# Nanobody design against a Theileria orientalis proteasome regulatory protein

Target, the proteasome regulatory protein (possibly a single domain of it): MAEILELDKKRKNIELEMEALIDYLHSDECKNVGLKGALVDNEEFPRDDIDIYAVRKARGRVTCLKNDYDKLTEEIERKLHELHSEYRKNNAV

Starting nanobody, numbered sequentially along the chain: QVQLAESGGGLVQAGGSLRLSCAASGRTDSIGALGWFRQAPGKERDFVAGILIESGDTYYADSVKGRFTITRDNYKNTLYLQMDSLKPEDTAVYYCKGYVLSSSTSESYDVWGQGTLVTVSS

Predicted structure:
Amino acid sequence: MAEILELDKKRKNIELEMEALIDYLHSDECKNVGLKGALVDNEEFPRDDIDIYAVRKARGRVTCLKNDYDKLTEEIERKLHELHSEYRKNNAV
Amino acid sequence: QVQLAESGGGLVQAGGSLRLSCAASGRTDSIGALGWFRQAPGKERDFVAGILIESGDTYYADSVKGRFTITRDNYKNTLYLQMDSLKPEDTAVYYCKGYVLSSSTSESYDVWGQGTLVTVSS
Repeated sequence: MAEILELDKKRKNIELEMEALIDYLHSDECKNVGLKGALVDNEEFPRDDIDIYAVRKARGRVTCLKNDYDKLTEEIERKLHELHSEYRKNNAV
Repeated sequence: QVQLAESGGGLVQAGGSLRLSCAASGRTDSIGALGWFRQAPGKERDFVAGILIESGDTYYADSVKGRFTITRDNYKNTLYLQMDSLKPEDTAVYYCKGYVLSSSTSESYDVWGQGTLVTVSS
């Protein structure tokens, strides 16, 4: 049970970090580019009104955090199934 | 619960420097990220700089990059914003924001400080 609570804390901390990155990506200084906005202008040259390298770094970090979140979710689900299985076996006697 | 308190604002001439502080108190181990925002007269509050606590990664608004530095002192639970080469456009109320996990409800919430005024005269 304590292991599951620690994994859940890690998963929720990932949500806090993603929220901070989303605030950066949706700032007026980033021109509200977000996770999906274009990084090229109408002539398909790299935009120069935002720092596209910093935006790509932030977007990449969000992707890594989403993957880590999903892995933690799977681990929590496995541990919950193991815990419930052990409880049922112990109480069937 | 987490509380944030900013200090270090003031009046400075263009080209000058200030250092803002944001003292965190309460359940500071529940903070996942910290940031600085500013609100200029007639504008909405906007992102200035942020730090992710676990990785230490930092992010800056383009207009402050190279001039402002966000740092954190873990022992004092204090977030700093060093502001160099200040411009009149930097005039704003500066706010500290905490990205916090409630231990009692398991929900995330935002905490804001009261704000500190920075005025840059030409």

All structures here are computer models, and every effect on binding is predicted from them rather than measured.

## 1. L52G and S108A

In the binder's CDR2, L52 rests against target E17 and L21, while S108 in CDR3 only grazes target L16 and E19. L52G with S108A likely makes a much looser binder than the parent, here the starting design. The mutant has no reliable binding pose. Glycine removes the whole leucine side chain and makes the loop more flexible, so it is the likelier cause, though the two mutations are not separated.

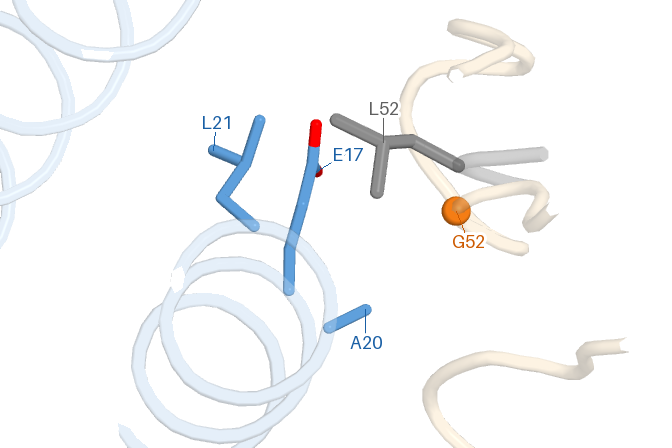
L52G beside target E17, A20 and L21, with the old side chain in gray, the new one in orange and target residues in blue. Each close-up shows one of several predicted models, with close polar atoms joined by dashes; some don't hold up in repeat predictions, and the text doesn't count them.

## 2. I53T and L101V

Binder I53 in CDR2 brushes target E17, and L101 in CDR3 lies against target K12. Together, I53T and L101V are expected to improve binding. T53 remains marginal, while V101 keeps the K12 contact and adds target L16. The compact, branched valine may fit this nonpolar patch of helix better, although the threonine could also contribute. Both mutations carry forward into the new parent.

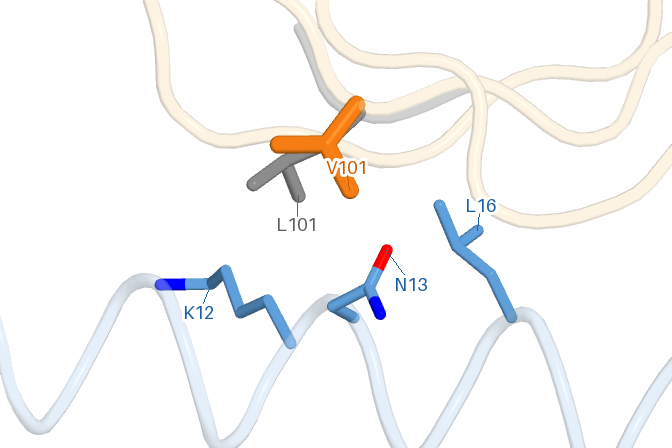
L101V with target K12, N13 and L16.

## 3. V100A, S102D, S108P and D110S

All four positions are in the binder's CDR3. V100 and S108 graze target L16, S102 makes no lasting contact, and D110 sits near the like-charged target E19. For this mutant, predicted affinity rises relative to the parent.

P108 now lies against target E15 and L16, and S110 removes the acid near E19. A100 stays marginal, D102 stays off the target, and binder V101 loses its contact with target K12. Reduced repulsion and added packing are both plausible reasons, but neither is isolated. This mutant becomes the parent.

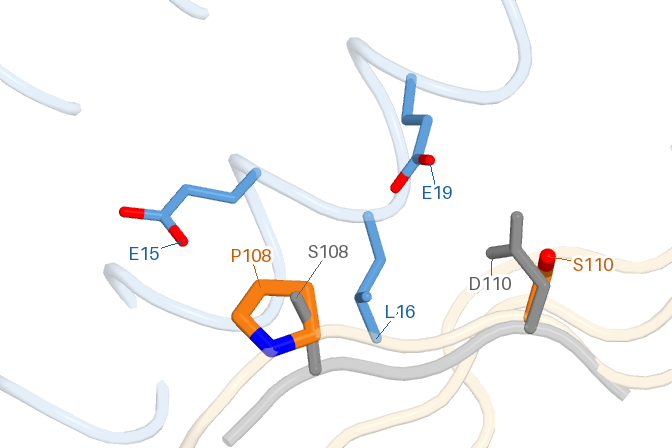
S108P and D110S with target E15, L16 and E19.

## 4. E54N and Y99F

Binder E54 in CDR2 hydrogen-bonds to target N13 and sits near the like-charged E17. Y99 in CDR3 covers target L16, E19, A20 and D23, and hydrogen-bonds to D23. With E54N and Y99F, predicted affinity is greatly diminished, and the parent stays.

N54 trades the N13 bond for packing and a backbone hydrogen bond with target E17. F99 loses both the D23 bond and the L16 contact. Other contacts shift too, including lost hydrogen bonds from binder S63 to target E29 and from binder S106 to target K12. The missing tyrosine hydroxyl is a plausible cause, though E54N may share the cost.

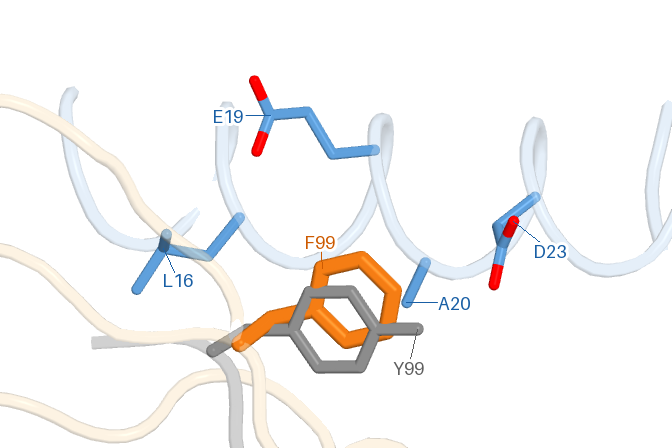
Y99F with target L16, E19, A20 and D23.

## 5. L52W, S55E, Y99F and S106E

In the binder, L52 contacts target E17, S55 brushes target E17 and R61, Y99 bonds to target D23, and S106 makes a backbone hydrogen bond with target K12. Relative to the parent, these four mutations seem to strongly disfavor complex formation. No dependable pose emerges. Tryptophan may crowd position 52, the hydroxyl at 99 is again missing, and two new glutamates approach an acid-rich helix. Any of these could matter, and none is kept.

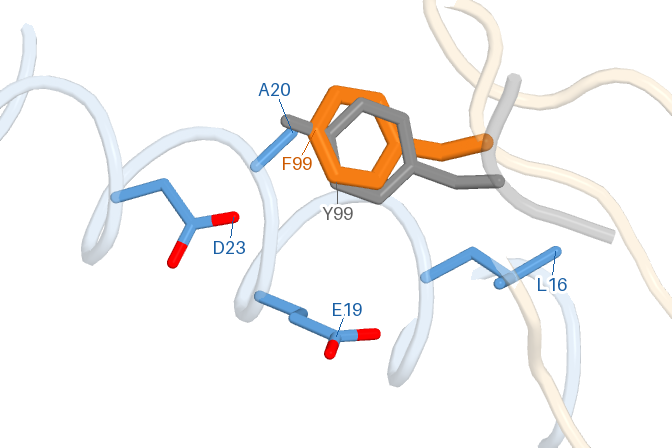
Y99F shown against target L16, E19, A20 and D23.

## 6. T58M, Y59T, Y99P and A100P

Binder T58 grazes target K57, and its CDR2 neighbor Y59 spreads across target L21, Y24, K57 and A58. In CDR3, Y99 covers the target helix from L16 to D23, and A100 just reaches L16. Predicted recognition of the target is far poorer in this mutant, which cannot be placed with confidence. It loses two broad aromatic surfaces at once, and consecutive prolines may distort CDR3. The parent is retained.

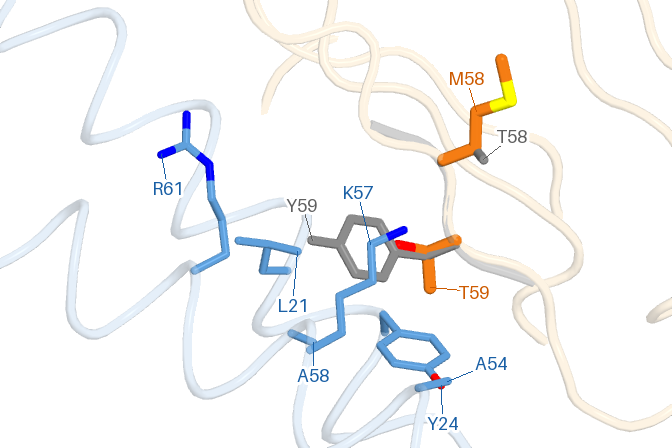
Y59T and T58M laid onto the parent's pose, with target L21, Y24, A54, K57, A58 and R61.

## 7. T58S and Y99W

Binder T58 has only slight contact with target K57, whereas Y99 meets target L16, E19, A20 and D23. T58S with Y99W likely gives a much looser binder, so neither is adopted.

The contacts explain little of this. S58 still grazes K57, and W99 keeps the tyrosine's partners, including the hydrogen bond to D23. The one visible loss is between binder P108 and target L16. The larger ring may displace nearby parts of CDR3, but an effect of T58S cannot be excluded.

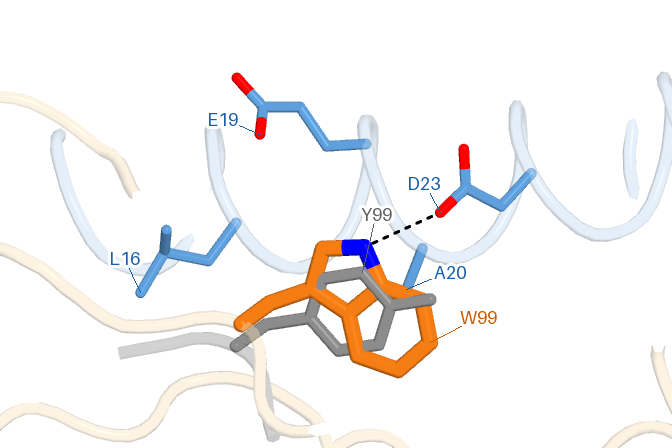
Y99W with target L16, E19, A20 and D23.

## 8. P108S and Y109A

In the binder's CDR3, P108 lies against target E15 and L16, and Y109 has no persistent target contact. P108S with Y109A is expected to leave binding about as it is.

S108 only skims target L16 and E19, and A109 stays clear. Meanwhile binder V101 regains target K12, and binder D62 bonds to the backbone of target D51. These gains may offset the lost packing, or the proline may simply contribute little, which cautions against crediting it for mutant 3. The parent is unchanged.

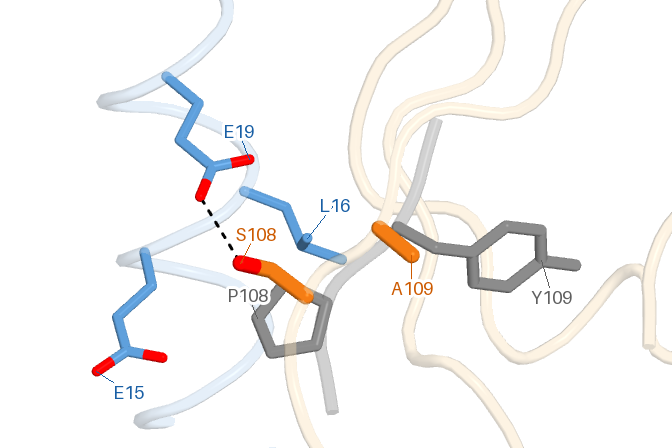
P108S and Y109A with target E15, L16 and E19.

## 9. L52D and Y99N

Binder L52 rests against target E17, and Y99 supplies packing along the same helix and a hydrogen bond to target D23. For the L52D and Y99N mutant, predicted affinity falls sharply, and no trustworthy pose is found. Aspartate would put a negative charge beside E17, while asparagine lacks the tyrosine's reach and ring surface. Either could account for the result, and both are dropped.

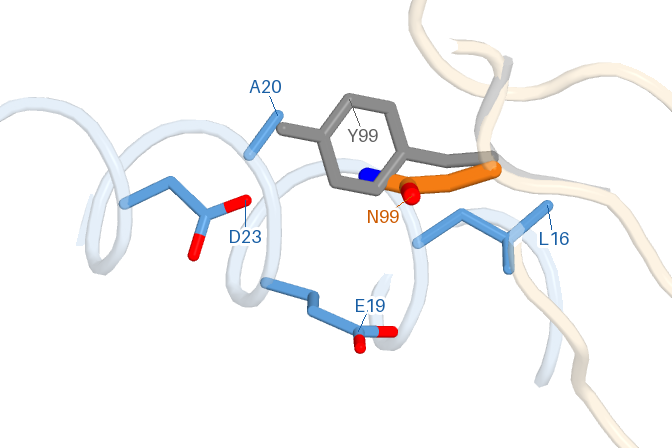
Y99N laid onto the parent's pose, with target L16, E19, A20 and D23.

## 10. I31P and A100G

Binder I31 in CDR1 lightly touches target N13 and L16, and A100 in CDR3 also brushes L16. With I31P and A100G, predicted affinity is much diminished, and the parent stands.

P31 no longer holds any target contact, and G100 remains marginal. Binder F47 and V101 pick up target S27 and K12, respectively, but the salt bridge from binder D57 to target R61 disappears. These changes seem modest for so large a drop. Proline restricts the backbone and glycine frees it, so altered loop shape is a possible explanation.

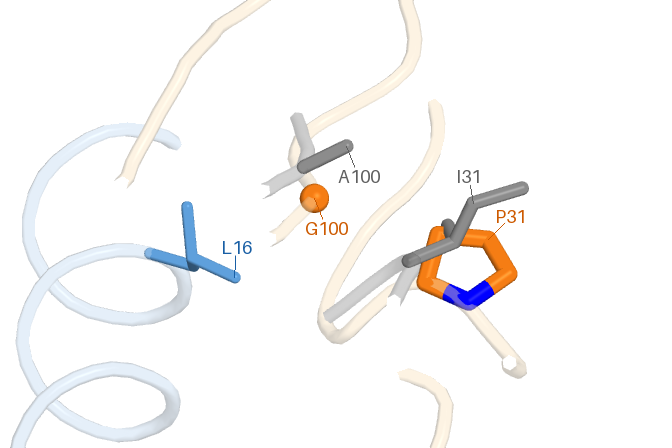
I31P and A100G with target L16.

## 11. S106G and Y109I

Binder S106 makes a backbone hydrogen bond with target K12, and Y109 has no steady partner on the target. Relative to the parent, S106G with Y109I seems to leave complex formation essentially unaffected.

G106 loses the bond and only grazes K12, while I109 stays off the target. Binder R38 gains a salt bridge with target E29, binder F47 reaches target S27, and binder V101 meets target K12. The hydrogen bond thus appears dispensable or easily compensated. Neither mutation is carried forward.

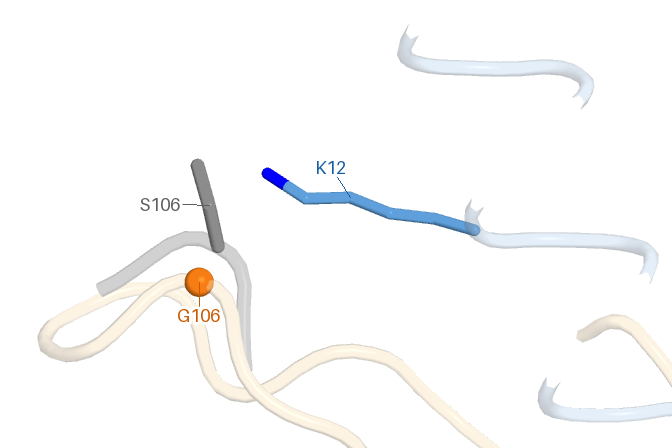
S106G with target K12.

## 12. A100T and S106G

Binder A100 sits at the fringe of target L16, and S106 has its backbone bond with target K12. Predicted recognition of the target is intact with A100T and S106G, at about the parent's level.

T100 is as peripheral as the alanine, and G106 again gives up the bond. Binder V101 gains target K12, while binder P108 loses target L16. This stretch of CDR3 seems able to swap minor contacts at little cost. The parent stays.

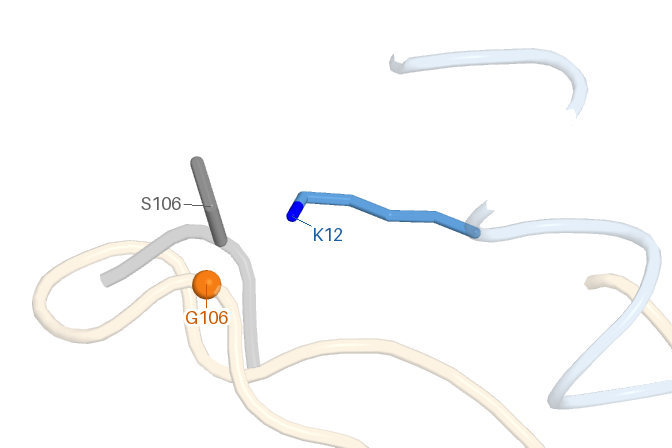
S106G next to target K12.

## 13. G32I, L52T, S55H and K97L

Binder G32 in CDR1 skims target N13, L16 and E17. L52 contacts target E17, S55 brushes target E17 and R61, and K97 in CDR3 forms a salt bridge with target D23. These four mutations likely make the binder far looser than the parent, and no reliable pose is obtained. Isoleucine may not fit where glycine approaches the helix, threonine shortens the side chain at 52, and leucine cannot pair with D23. Their effects cannot be separated, and all four are discarded.

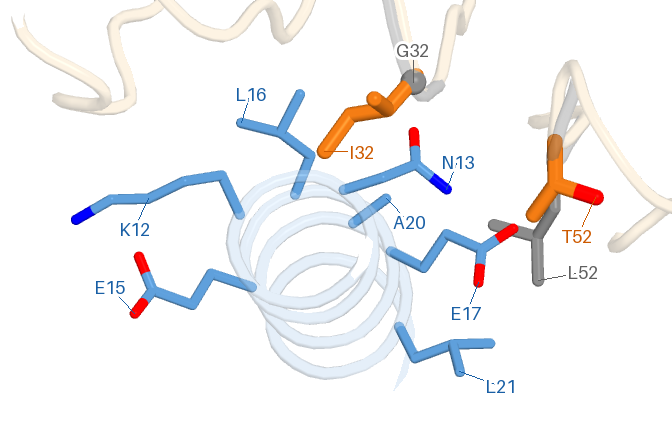
L52T and G32I laid onto the parent's pose, with target K12, N13, E15, L16, E17, A20 and L21.

## 14. L52M, S55F, Y59L and Y99D

Binder L52 and S55 lie by target E17, Y59 covers target L21, Y24, K57 and A58, and Y99 bonds to target D23. This combination is expected to weaken binding severely, and it yields no convincing pose. Both tyrosine rings are gone, and D99 would face the acidic target E19 and D23. With such disruptive partners, the mutant says little about methionine at 52. The parent is kept.

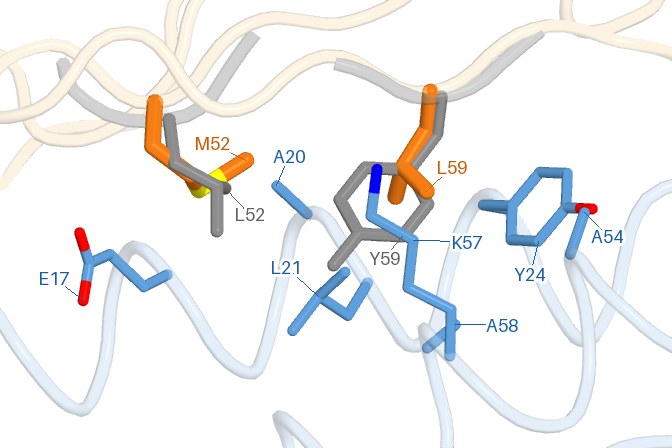
Y59L and L52M laid onto the parent's pose, with target E17, A20, L21, Y24, A54, K57 and A58.

## 15. L52D and S106D

Binder L52 lies against target E17, and S106 bonds through the backbone with target K12. For the L52D and S106D mutant, predicted affinity falls steeply, with no dependable pose even though Y99 is preserved. Position 106 tolerates glycine, which points toward L52D, although aspartate at 106 could do its own harm. Every mutant that replaces L52 so far fares badly, suggesting a need for leucine's particular size and shape. Neither mutation is kept.

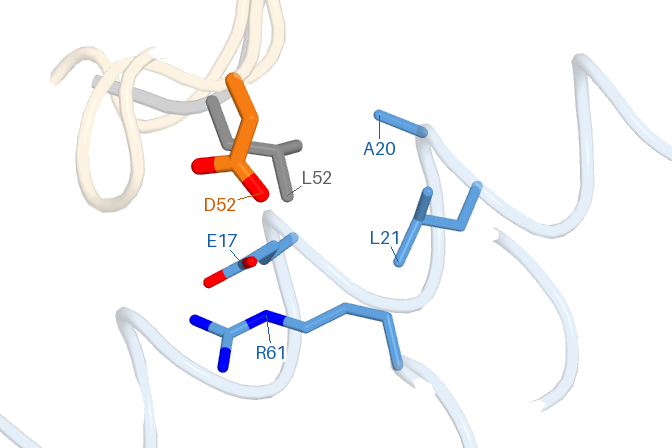
L52D with target E17, A20, L21 and R61.

## 16. T53V and D57E

In the binder's CDR2, T53 has no lasting target contact, and D57 forms a salt bridge with target R61. With T53V and D57E, predicted affinity is improved over the parent.

E57 keeps the salt bridge and also lies against R61, and binder F47 gains target S27. V53 stays off the target. Glutamate's extra methylene may let it run alongside the arginine while preserving the charge pair, though valine could help indirectly by supporting the loop. This mutant becomes the parent.

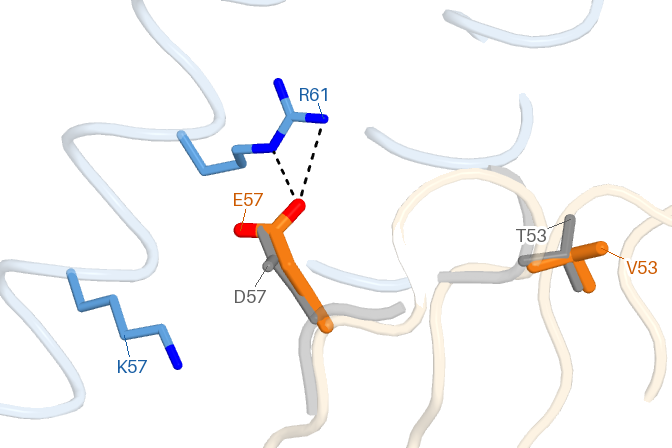
D57E and T53V with target K57 and R61.

## 17. L52I, S55Y, E57T and S106N

Binder L52 contacts target E17, E57 pairs with target R61, S55 grazes that same arginine, and S106 now only brushes target K12. Relative to the parent, these mutations seem to strongly disfavor complex formation, leaving no reliable pose. Threonine cannot make the salt bridge, tyrosine adds bulk beside it, and isoleucine branches closer to the backbone than leucine. No single cause is established, and the parent stands.

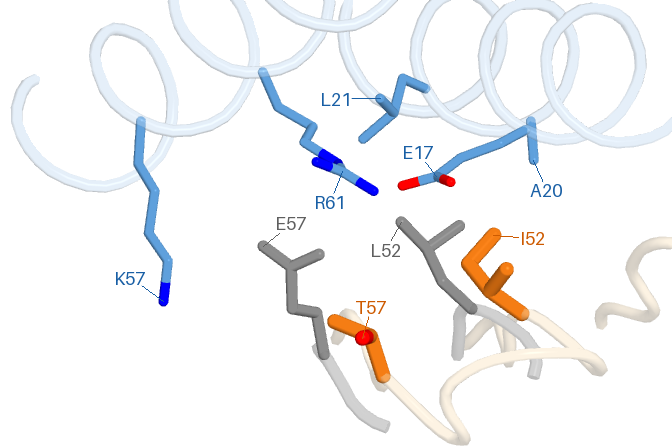
L52I and E57T with target E17, A20, L21, K57 and R61.

## What the predictions favor

The best design is mutant 16, which has a confidently modelled interface and is predicted to bind far better than the start. Its net mutations are I53V, D57E, V100A, L101V, S102D, S108P and D110S.

Final sequence: QVQLAESGGGLVQAGGSLRLSCAASGRTDSIGALGWFRQAPGKERDFVAGILVESGETYYADSVKGRFTITRDNYKNTLYLQMDSLKPEDTAVYYCKGYAVDSSTSEPYSVWGQGTLVTVSS

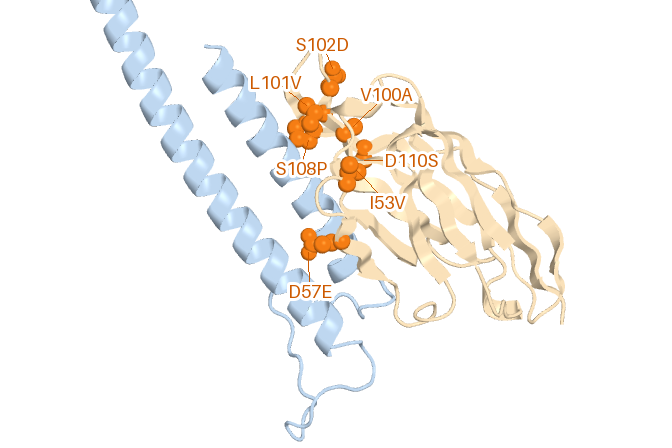
The whole final complex, with the target in pale blue, the binder in pale orange and the side chains that differ from the start as orange spheres.

The predictions favor keeping three binder side chains against the target's helices: tyrosine at 99, covering L16, E19 and A20 and bonding to D23; leucine at 52, against E17; and tyrosine at 59, across L21, Y24, K57 and A58. Every mutant replacing one of these is predicted to bind much worse, even with similar side chains, although each also carries other mutations.

Around this core, the favored design pairs opposite charges: binder K97 with target D23, binder E57 with target R61, and binder K65 with target D51. Compact nonpolar residues at binder 101 and 108 meet target L16, though the proline at 108 appears replaceable. The framework contributes too, with binder F47 against target Y24 and S27, and binder D46, A61 and S63 along the target's D28 and E29 loop. These framework positions are never mutated, so their importance is inferred from contacts alone.

Binder 109 accepts different side chains, 106 accepts glycine, and 100 accepts alanine or threonine. The predictions argue against new acids facing target E17, E19 or D23, and are consistent with a neutral residue at binder 110. They also suggest caution with bulky residues at binder 32 and 55, and with proline or glycine at 31 and 100, where loop shape may matter more than direct contact.